# Mutating a minibinder against a DUF2000 domain-containing protein

Target sequence: MSTKSVIIVDGSLPTGLKANTAAVLAFSLGKACPELVGPPVRCVDGTELPGITTTPLPILESASPALAALHGEAAAGGLTVFCFTDSALNSRHYDDYIATCAETASAEMTFHGVLVHGPRKAVNRLCGGFPLLR

Starting binder: GLKKLFNMLEIASKAKNADEAYDFVEKIIGDFLRHGEEDEEEEYKQILLDFVRKMAKKLKASKKEFRELTYAVKSRL

Co-folded model of the target and the binder:
Amino acid sequence: MSTKSVIIVDGSLPTGLKANTAAVLAFSLGKACPELVGPPVRCVDGTELPGITTTPLPILESASPALAALHGEAAAGGLTVFCFTDSALNSRHYDDYIATCAETASAEMTFHGVLVHGPRKAVNRLCGGFPLLR
Amino acid sequence: GLKKLFNMLEIASKAKNADEAYDFVEKIIGDFLRHGEEDEEEEYKQILLDFVRKMAKKLKASKKEFRELTYAVKSRL
């Protein structure tokens, strides 16, 4: 069964924050699913480049409430899911993120990005209606 | 399946510019992702890529516009 990964970012964020949100979510995916990173490649002159993702990683956009709903549905469906919330966005260091999360109930989380990874059909059904980030 | 796709493409063929074509293509892709069968995906993809190529020529789309249309199909399907 083939798999698919998509990132959905909060469309209200400034461009740099949209890009950073997608980048940090992809970091989490790369650790959890290292097989998605291909082997090194070699240029015709012999220069070796490190591997990158083997499959497309489309970045879609949405409003924050739909991201919260998506996160809940994906998690309940047993898909691999990562999130980026206000707690992460507003933290300068990981220790700040830890402390802020400890003060935040899950129902109070505001989502700015979600990555969903899993069986292709399941990901398509949950995420297919979101537009590409432009 | 394919009958629905060709009906949607007939509507999409009336796009006046690359931005309208993009919007139609994105809606067609979203519909397939939500309702389509995985075993139809490759054929659907190839039909859409052919459509994008023909529409880009018809609309005289820029290289950037053509790349964007192609990316919508290749990244999603």
């Amino acid at each position: 069964m083939s798999t698919k990964s998509v990132i959905i970012v909060d469309g209200s964020l400034p461009t740099g924050l949209k890009a950073n949100t997608a980048a940090v979510l992809a970091f989490s995916l790369g650790k959890a699913c290292p097989e998605l990173v291909g082997p090194p490649v070699r240029c015709v002159d012999g220069t070796e480049l490190p591997g990158i993702t083997t499959t497309p990683l489309p970045i879609l956009e949405s409003a924050s409430p739909a991201l919260a709903a998506l996160h809940g549905e994906a998690a309940a469906g047993g898909l691999t899911v990562f999130c980026f919330t206000d707690s992460a966005l507003n933290s300068r260091h990981y220790d700040d993120y830890i402390a802020t999360c400890a003060e935040t109930a899950s129902a109070e989380m505001t989502f700015h990005g979600v990555l969903v990874h899993g069986p292709r059909k399941a990901v398509n059904r949950l995420c297919g209606g979101f537009p590409l980030l432009r | 399946g394919l009958k629905k796709l060709f009906n949607m493409l007939e509507i999409a063929s009336k796009a006046k510019n690359a931005d309208e074509a993009y919007d139609f293509v994105e809606k067609i892709i979203g519909d397939f992702l939500r309702h389509g069968e995985e075993d139809e995906e490759e054929e659907y993809k190839q039909i859409l890529l052919d459509f994008v190529r023909k529409m880009a020529k018809k609309l005289k789309a820029s290289k950037k516009e053509f790349r964007e249309l192609t990316y919508a199909v290749k990244s999603r399907l």

All structures and binding effects here are computed, not measured, and may be mistaken.

## p.Glu26Gln and p.Leu77Phe

Predicted affinity increases, making this mutant the working design. In binder helix 2, Gln26 keeps the hydrogen bond to the target's Leu132 backbone but packs against Leu132 instead of Pro131. Terminal Phe77 retains its backbone bond to target Arg120, and binder Glu41 gains a hydrogen bond to target Asn124. Neither mutation can be credited alone.

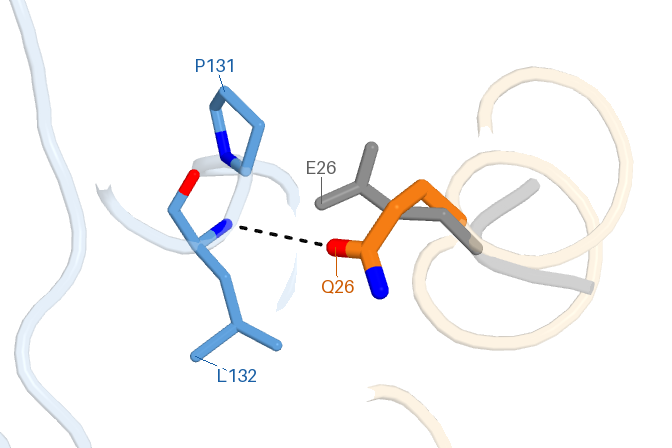
The p.Glu26Gln site with target Pro131 and Leu132, showing the old side chain in gray, the new in orange and target residues in blue. These views use one predicted model apiece and draw its polar contacts as dashes; a bond that most other predictions lack is treated as absent in the text.

## p.Asp19Thr, p.Tyr22Leu, p.Leu33Phe and p.Arg34Lys

The calculation strongly disfavors this mutant. Uncharged Thr19 gives up the salt bridge to target Arg134, and binder Glu68 loses its own. Lys34 no longer rests on target Gly128 and Gly129, although Leu22 and Phe33 preserve their positions' packing. Weaker charge pairing around Arg134 plausibly contributes.

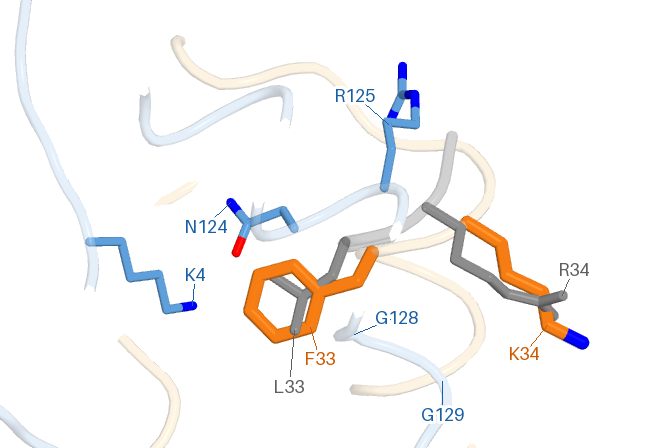
Mutations p.Leu33Phe and p.Arg34Lys with target Asn124, Arg125, Gly128 and Gly129.

## p.Glu20Gln and p.Ile29Val

The ranking is essentially unchanged, and the working design stays. Neither helix 2 position contacts the target consistently before or after, which may explain why removing a charge and a methyl group matters little.

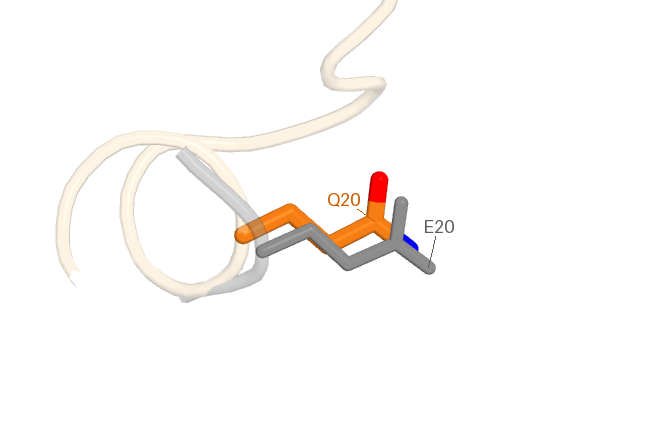
The p.Glu20Gln site, with no target residue close enough to draw.

## p.Glu41Leu and p.Thr70Ser

This mutant ranks worse. In binder helix 3, Glu41 has a salt bridge to target Arg120 and a hydrogen bond to Asn124, and leucine's hydrocarbon side chain supplies neither. Binder Glu37 also loses its bridge to target Lys121. Position 70 makes no lasting contact, leaving the lost acid as the likelier cause.

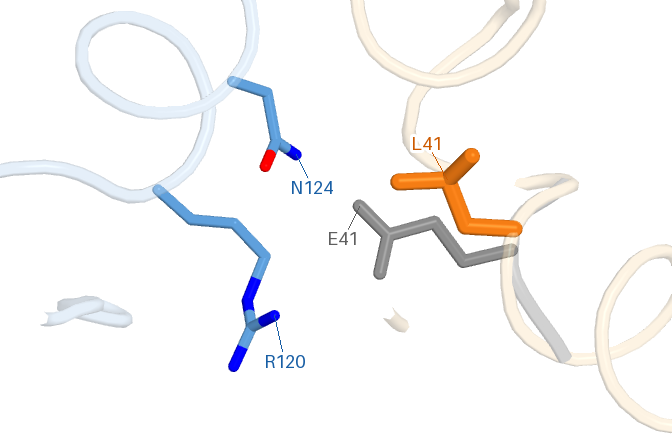
Mutation p.Glu41Leu with target Arg120 and Asn124.

## p.Ala21Leu, p.Ile29Val, p.Gly30Ser and p.Glu38Asp

The calculation favors this combination, and all four mutations carry forward. Ser30 adds a hydroxyl to helix 2 and hydrogen-bonds to the target's Gly128 backbone, which glycine only grazed. The backbones of binder Leu33 and Gly36 gain bonds to target Arg125, while Gln26 shifts back onto Pro131.

These gains may outweigh the losses: the shorter Asp38 gives up target Ser2 and Arg120, and binder Glu41 loses its Asn124 bond and Arg120 packing. Positions 21 and 29 stay off the interface. Ser30 is a plausible contributor, but is not isolated.

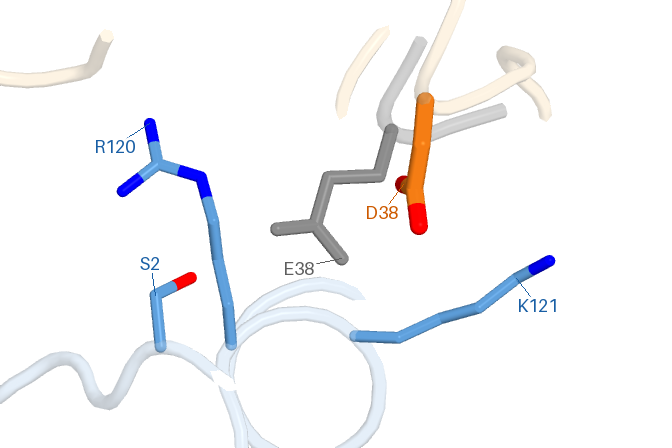
Mutation p.Glu38Asp with target Ser2, Arg120 and Lys121.

## p.Arg34Gln and p.Glu43Ala

Predicted affinity holds level, so neither mutation is kept. Gln34 preserves the backbone bond to target Arg125, which needs no particular side chain, and extends its packing from Gly128 to Gly129. Binder position 43 has no persistent contact either way.

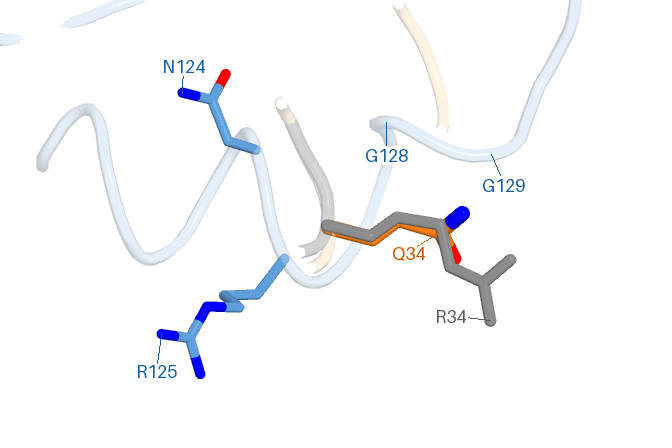
Mutation p.Arg34Gln with target Asn124, Arg125, Gly128 and Gly129.

## p.Arg34Gln and p.Ala72Ile

This pair ranks better and joins the working design. In binder helix 4, Ala72 hardly reaches target Leu132, whereas the larger isoleucine packs against it. Gln34 behaves just as in the previous, neutral mutant, so the added hydrophobic contact probably explains the gain.

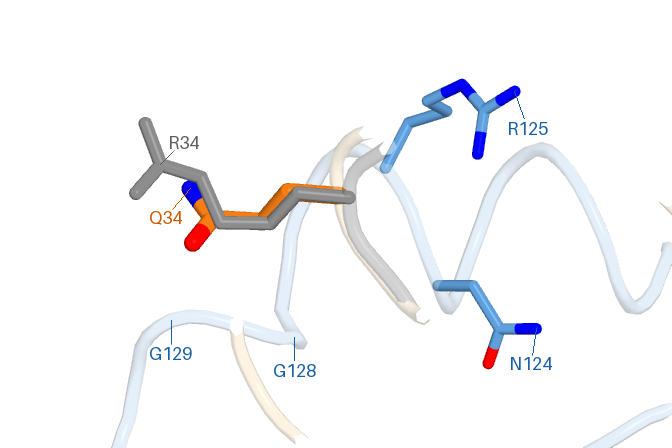
Mutation p.Arg34Gln with target Asn124, Arg125, Gly128 and Gly129.

## p.Tyr22Leu, p.Leu33Tyr, p.Arg76Phe and p.Phe77Gln

Predicted affinity decreases sharply, and no reliable binding arrangement emerges. In the working design, Tyr22 lies against target Arg134, Leu33 against Asn124 and Gly128, and Phe77 bonds to Arg120 through its backbone. Binder Arg76 packs against target Pro58, Leu60 and Leu132 and hydrogen-bonds to the Gly128 and Phe130 backbones. A phenyl ring cannot donate such bonds, but the blame cannot be assigned to one mutation.

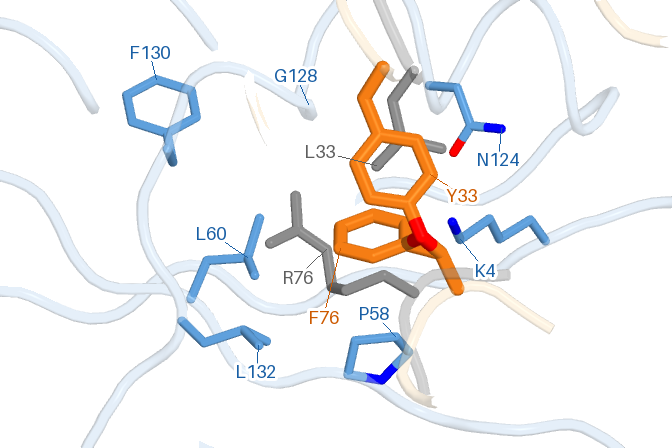
Mutations p.Arg76Phe and p.Leu33Tyr with target Pro58, Leu60, Asn124, Gly128, Phe130 and Leu132.

## p.Ser30Ala, p.Leu33Ile, p.Lys74Pro and p.Phe77Trp

This mutant ranks far worse. Ala30 lacks the hydroxyl that bonds to target Gly128, Trp77 loses the backbone bond to Arg120, and binder Tyr71 leaves target Leu132. Ile33 keeps leucine's packing partners. Position 74 only brushes target Pro56 in either form, but proline could distort the end of helix 4.

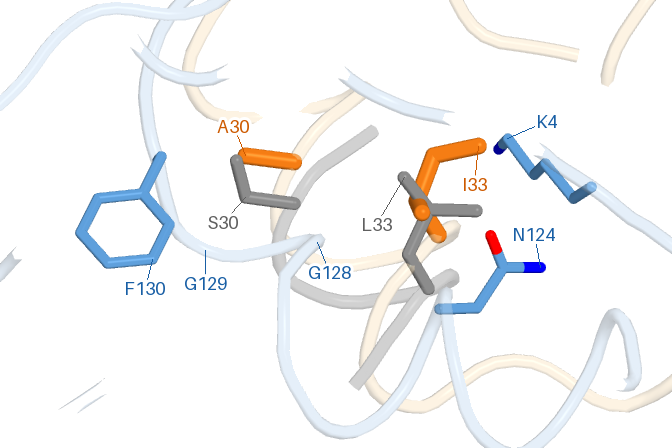
Mutations p.Leu33Ile and p.Ser30Ala with target Asn124, Gly128 and Gly129.

## p.Asp19Asn, p.Phe32Tyr, p.Leu33Ala and p.Glu41Lys

The set is heavily disfavored by the calculation. Lys41 puts a positive charge beside target Arg120, Asn19 reduces the Arg134 salt bridge to a hydrogen bond, and the small Ala33 loses target Asn124. Position 32 remains off the interface. Binder Asp38 picks up a bridge to Arg120, apparently too little to compensate.

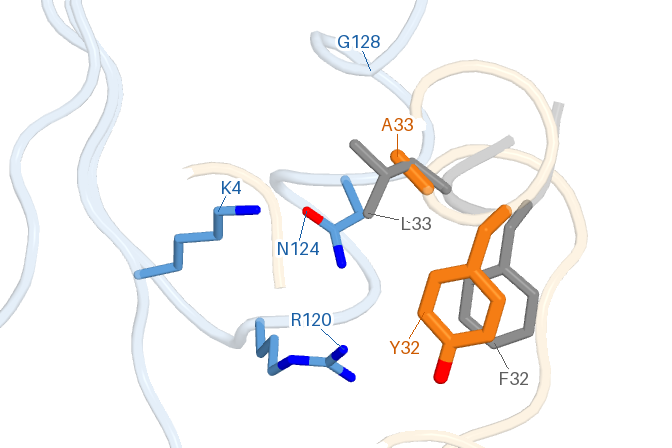
Mutations p.Leu33Ala and p.Phe32Tyr with target Arg120, Asn124 and Gly128.

## p.Tyr22Glu and p.Leu33Asn

The ranking drops steeply, and the binder cannot be placed with confidence. Two helix 2 packing residues become smaller and more polar, likely weakening the fit against target Arg134, Asn124 and Gly128. Glutamate might seem a natural partner for Arg134, but it does not rescue this pair.

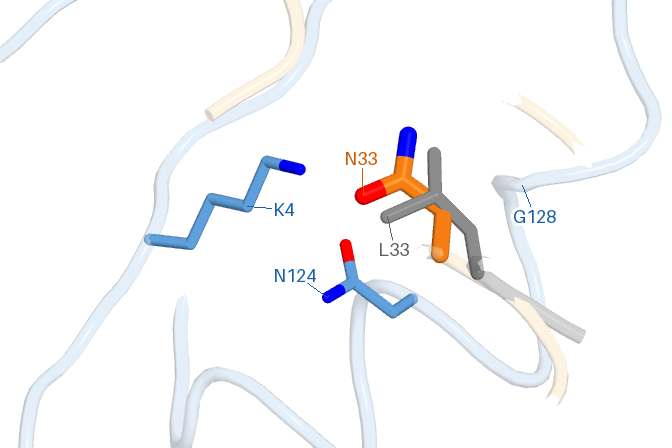
Mutation p.Leu33Asn with target Asn124 and Gly128.

## p.Leu5Met and p.Phe24Tyr

The calculation shows no real preference, so the working design stands. These conservative swaps in binder helices 1 and 2 neither make nor break a stable target contact.

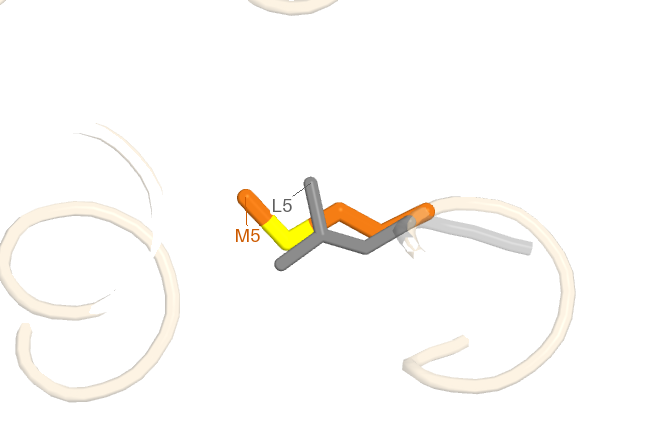
The p.Leu5Met site, with no target residue near enough to show.

## p.Asp38Glu and p.Ile72Leu

This mutant ranks about the same and is not adopted. Leu72 packs against target Leu132 as isoleucine does, suggesting that either aliphatic shape serves. Glu38 only skims target Arg120 and Lys121. Binder Arg76 loses its Leu132 contact, so that loss need not be costly by itself.

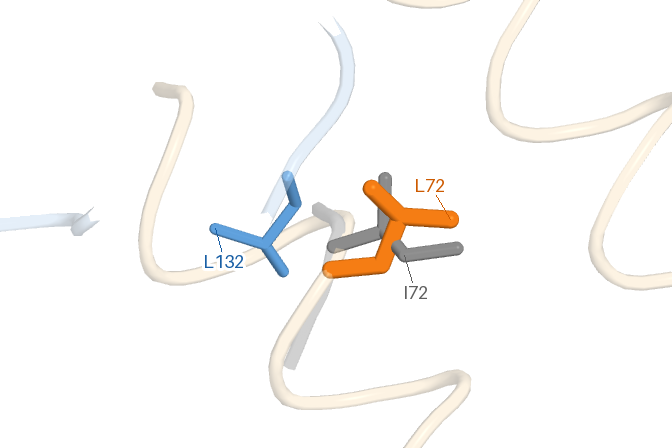
Mutation p.Ile72Leu with target Leu132.

## p.Glu41Ile and p.Arg76Gln

Predicted affinity decreases. Ile41 cannot form the salt bridge to target Arg120. The shorter Gln76 keeps Leu132 packing and its backbone bond to target Lys4, but loses Pro58, Leu60 and the bonds to Gly128 and Phe130. Binder Ile72 also leaves Leu132. Arginine's reach and hydrogen-bond donors seem useful here, though both mutations may contribute.

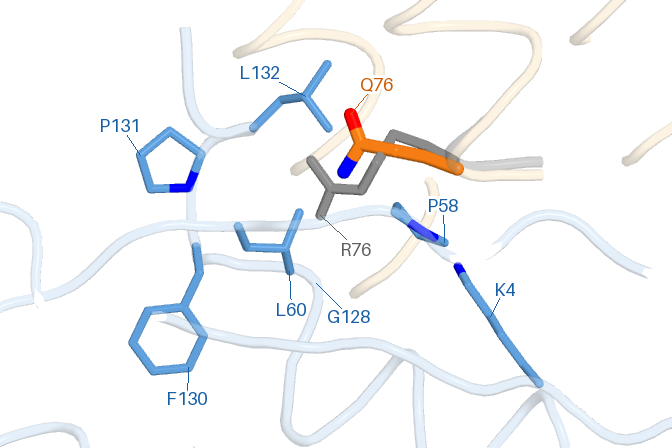
Mutation p.Arg76Gln with target Lys4, Pro58, Leu60, Gly128, Phe130 and Leu132.

## p.Gln34Met, p.Glu41Met, p.Lys74Arg and p.Arg76Pro

The mutant ranks much worse. Of Arg76's contacts, proline retains only the backbone bond to target Lys4. Met41 forfeits the Arg120 salt bridge, Met34 keeps its packing but loses the Arg125 bond, and Arg74 finds no regular partner. The combined losses probably explain the large drop.

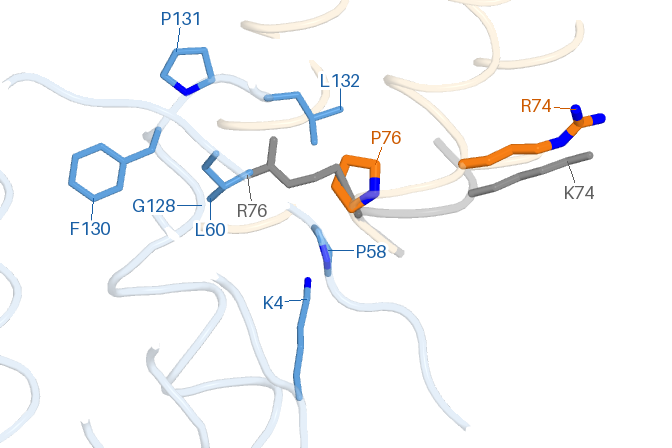
Mutations p.Arg76Pro and p.Lys74Arg with target Lys4, Pro58, Leu60, Gly128, Phe130 and Leu132.

## p.Tyr22Asn and p.Glu41Lys

The calculation disfavors this pair. Asn22 still packs against target Arg134, though it offers less surface than tyrosine. Lys41 again sets like charges together at target Arg120, a likely penalty even though binder Asp38 bridges to that arginine and Gly36 gains a backbone bond to target Lys121.

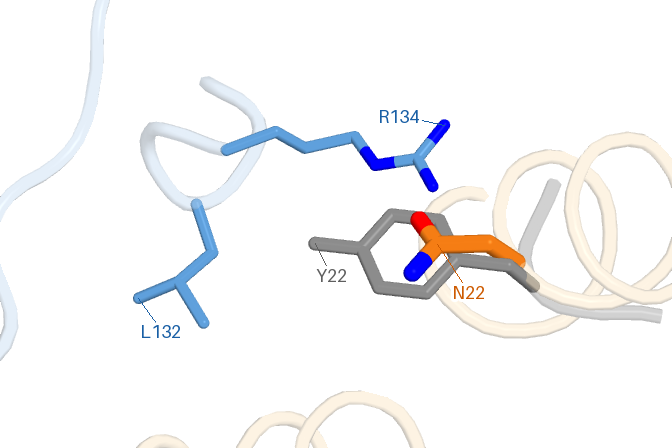
Mutation p.Tyr22Asn with target Leu132 and Arg134.

## p.Ser30Pro and p.Asp38Ser

Predicted affinity decreases with these mutations. Pro30 trades the hydrogen bond to target Gly128 for packing against Gly129, and may strain helix 2. Ser38 loses only a marginal contact with target Lys121, so position 30 is the likelier cause.

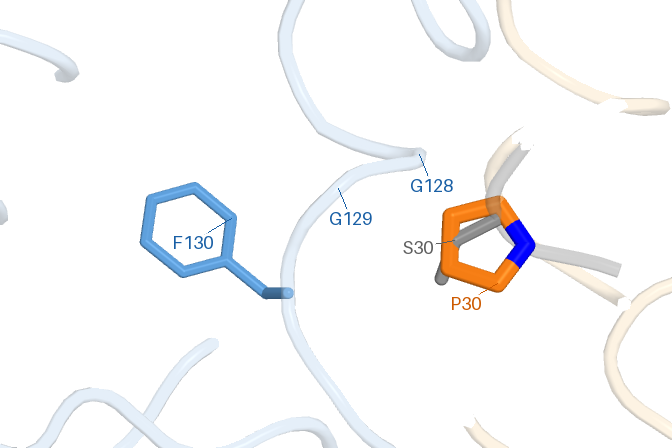
Mutation p.Ser30Pro with target Gly128, Gly129 and Phe130.

## The final design and what the target wants

The best design carries p.Ala21Leu, p.Glu26Gln, p.Ile29Val, p.Gly30Ser, p.Arg34Gln, p.Glu38Asp, p.Ala72Ile and p.Leu77Phe. It ranks far better than the start, with a confidently predicted interface.

Final binder: GLKKLFNMLEIASKAKNADELYDFVQKIVSDFLQHGEDDEEEEYKQILLDFVRKMAKKLKASKKEFRELTYIVKSRF

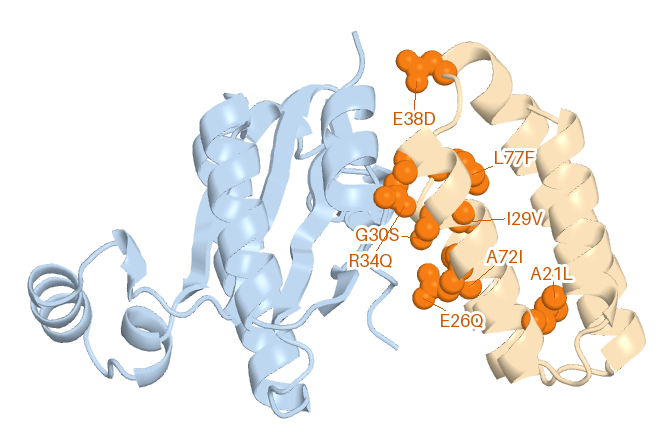
The final complex, with the target pale blue, the binder pale orange and side chains that differ from the start as orange spheres.

The predictions favor acids facing the target's arginines: binder Glu41 at Arg120, and Asp19 and Glu68 at Arg134, with Tyr22's ring alongside. They also favor hydrogen bonds to the target's loop backbone, from Gln26 to Leu132, Ser30 to Gly128, and the long Arg76 to Gly128 and Phe130. Hydrophobic packing completes the fit, with Leu33 against target Asn124 and Gly128, and Tyr71 plus isoleucine or leucine at 72 against Leu132. Binder Gln34 and Phe77 add backbone bonds to target Arg125 and Arg120.

The calculations argue against hydrophobic or positive side chains at binder position 41, prolines in these contacting helices, and replacing Tyr22, Ser30, Leu33 or Arg76. Each warning rests on combined mutations, so the individual costs remain uncertain.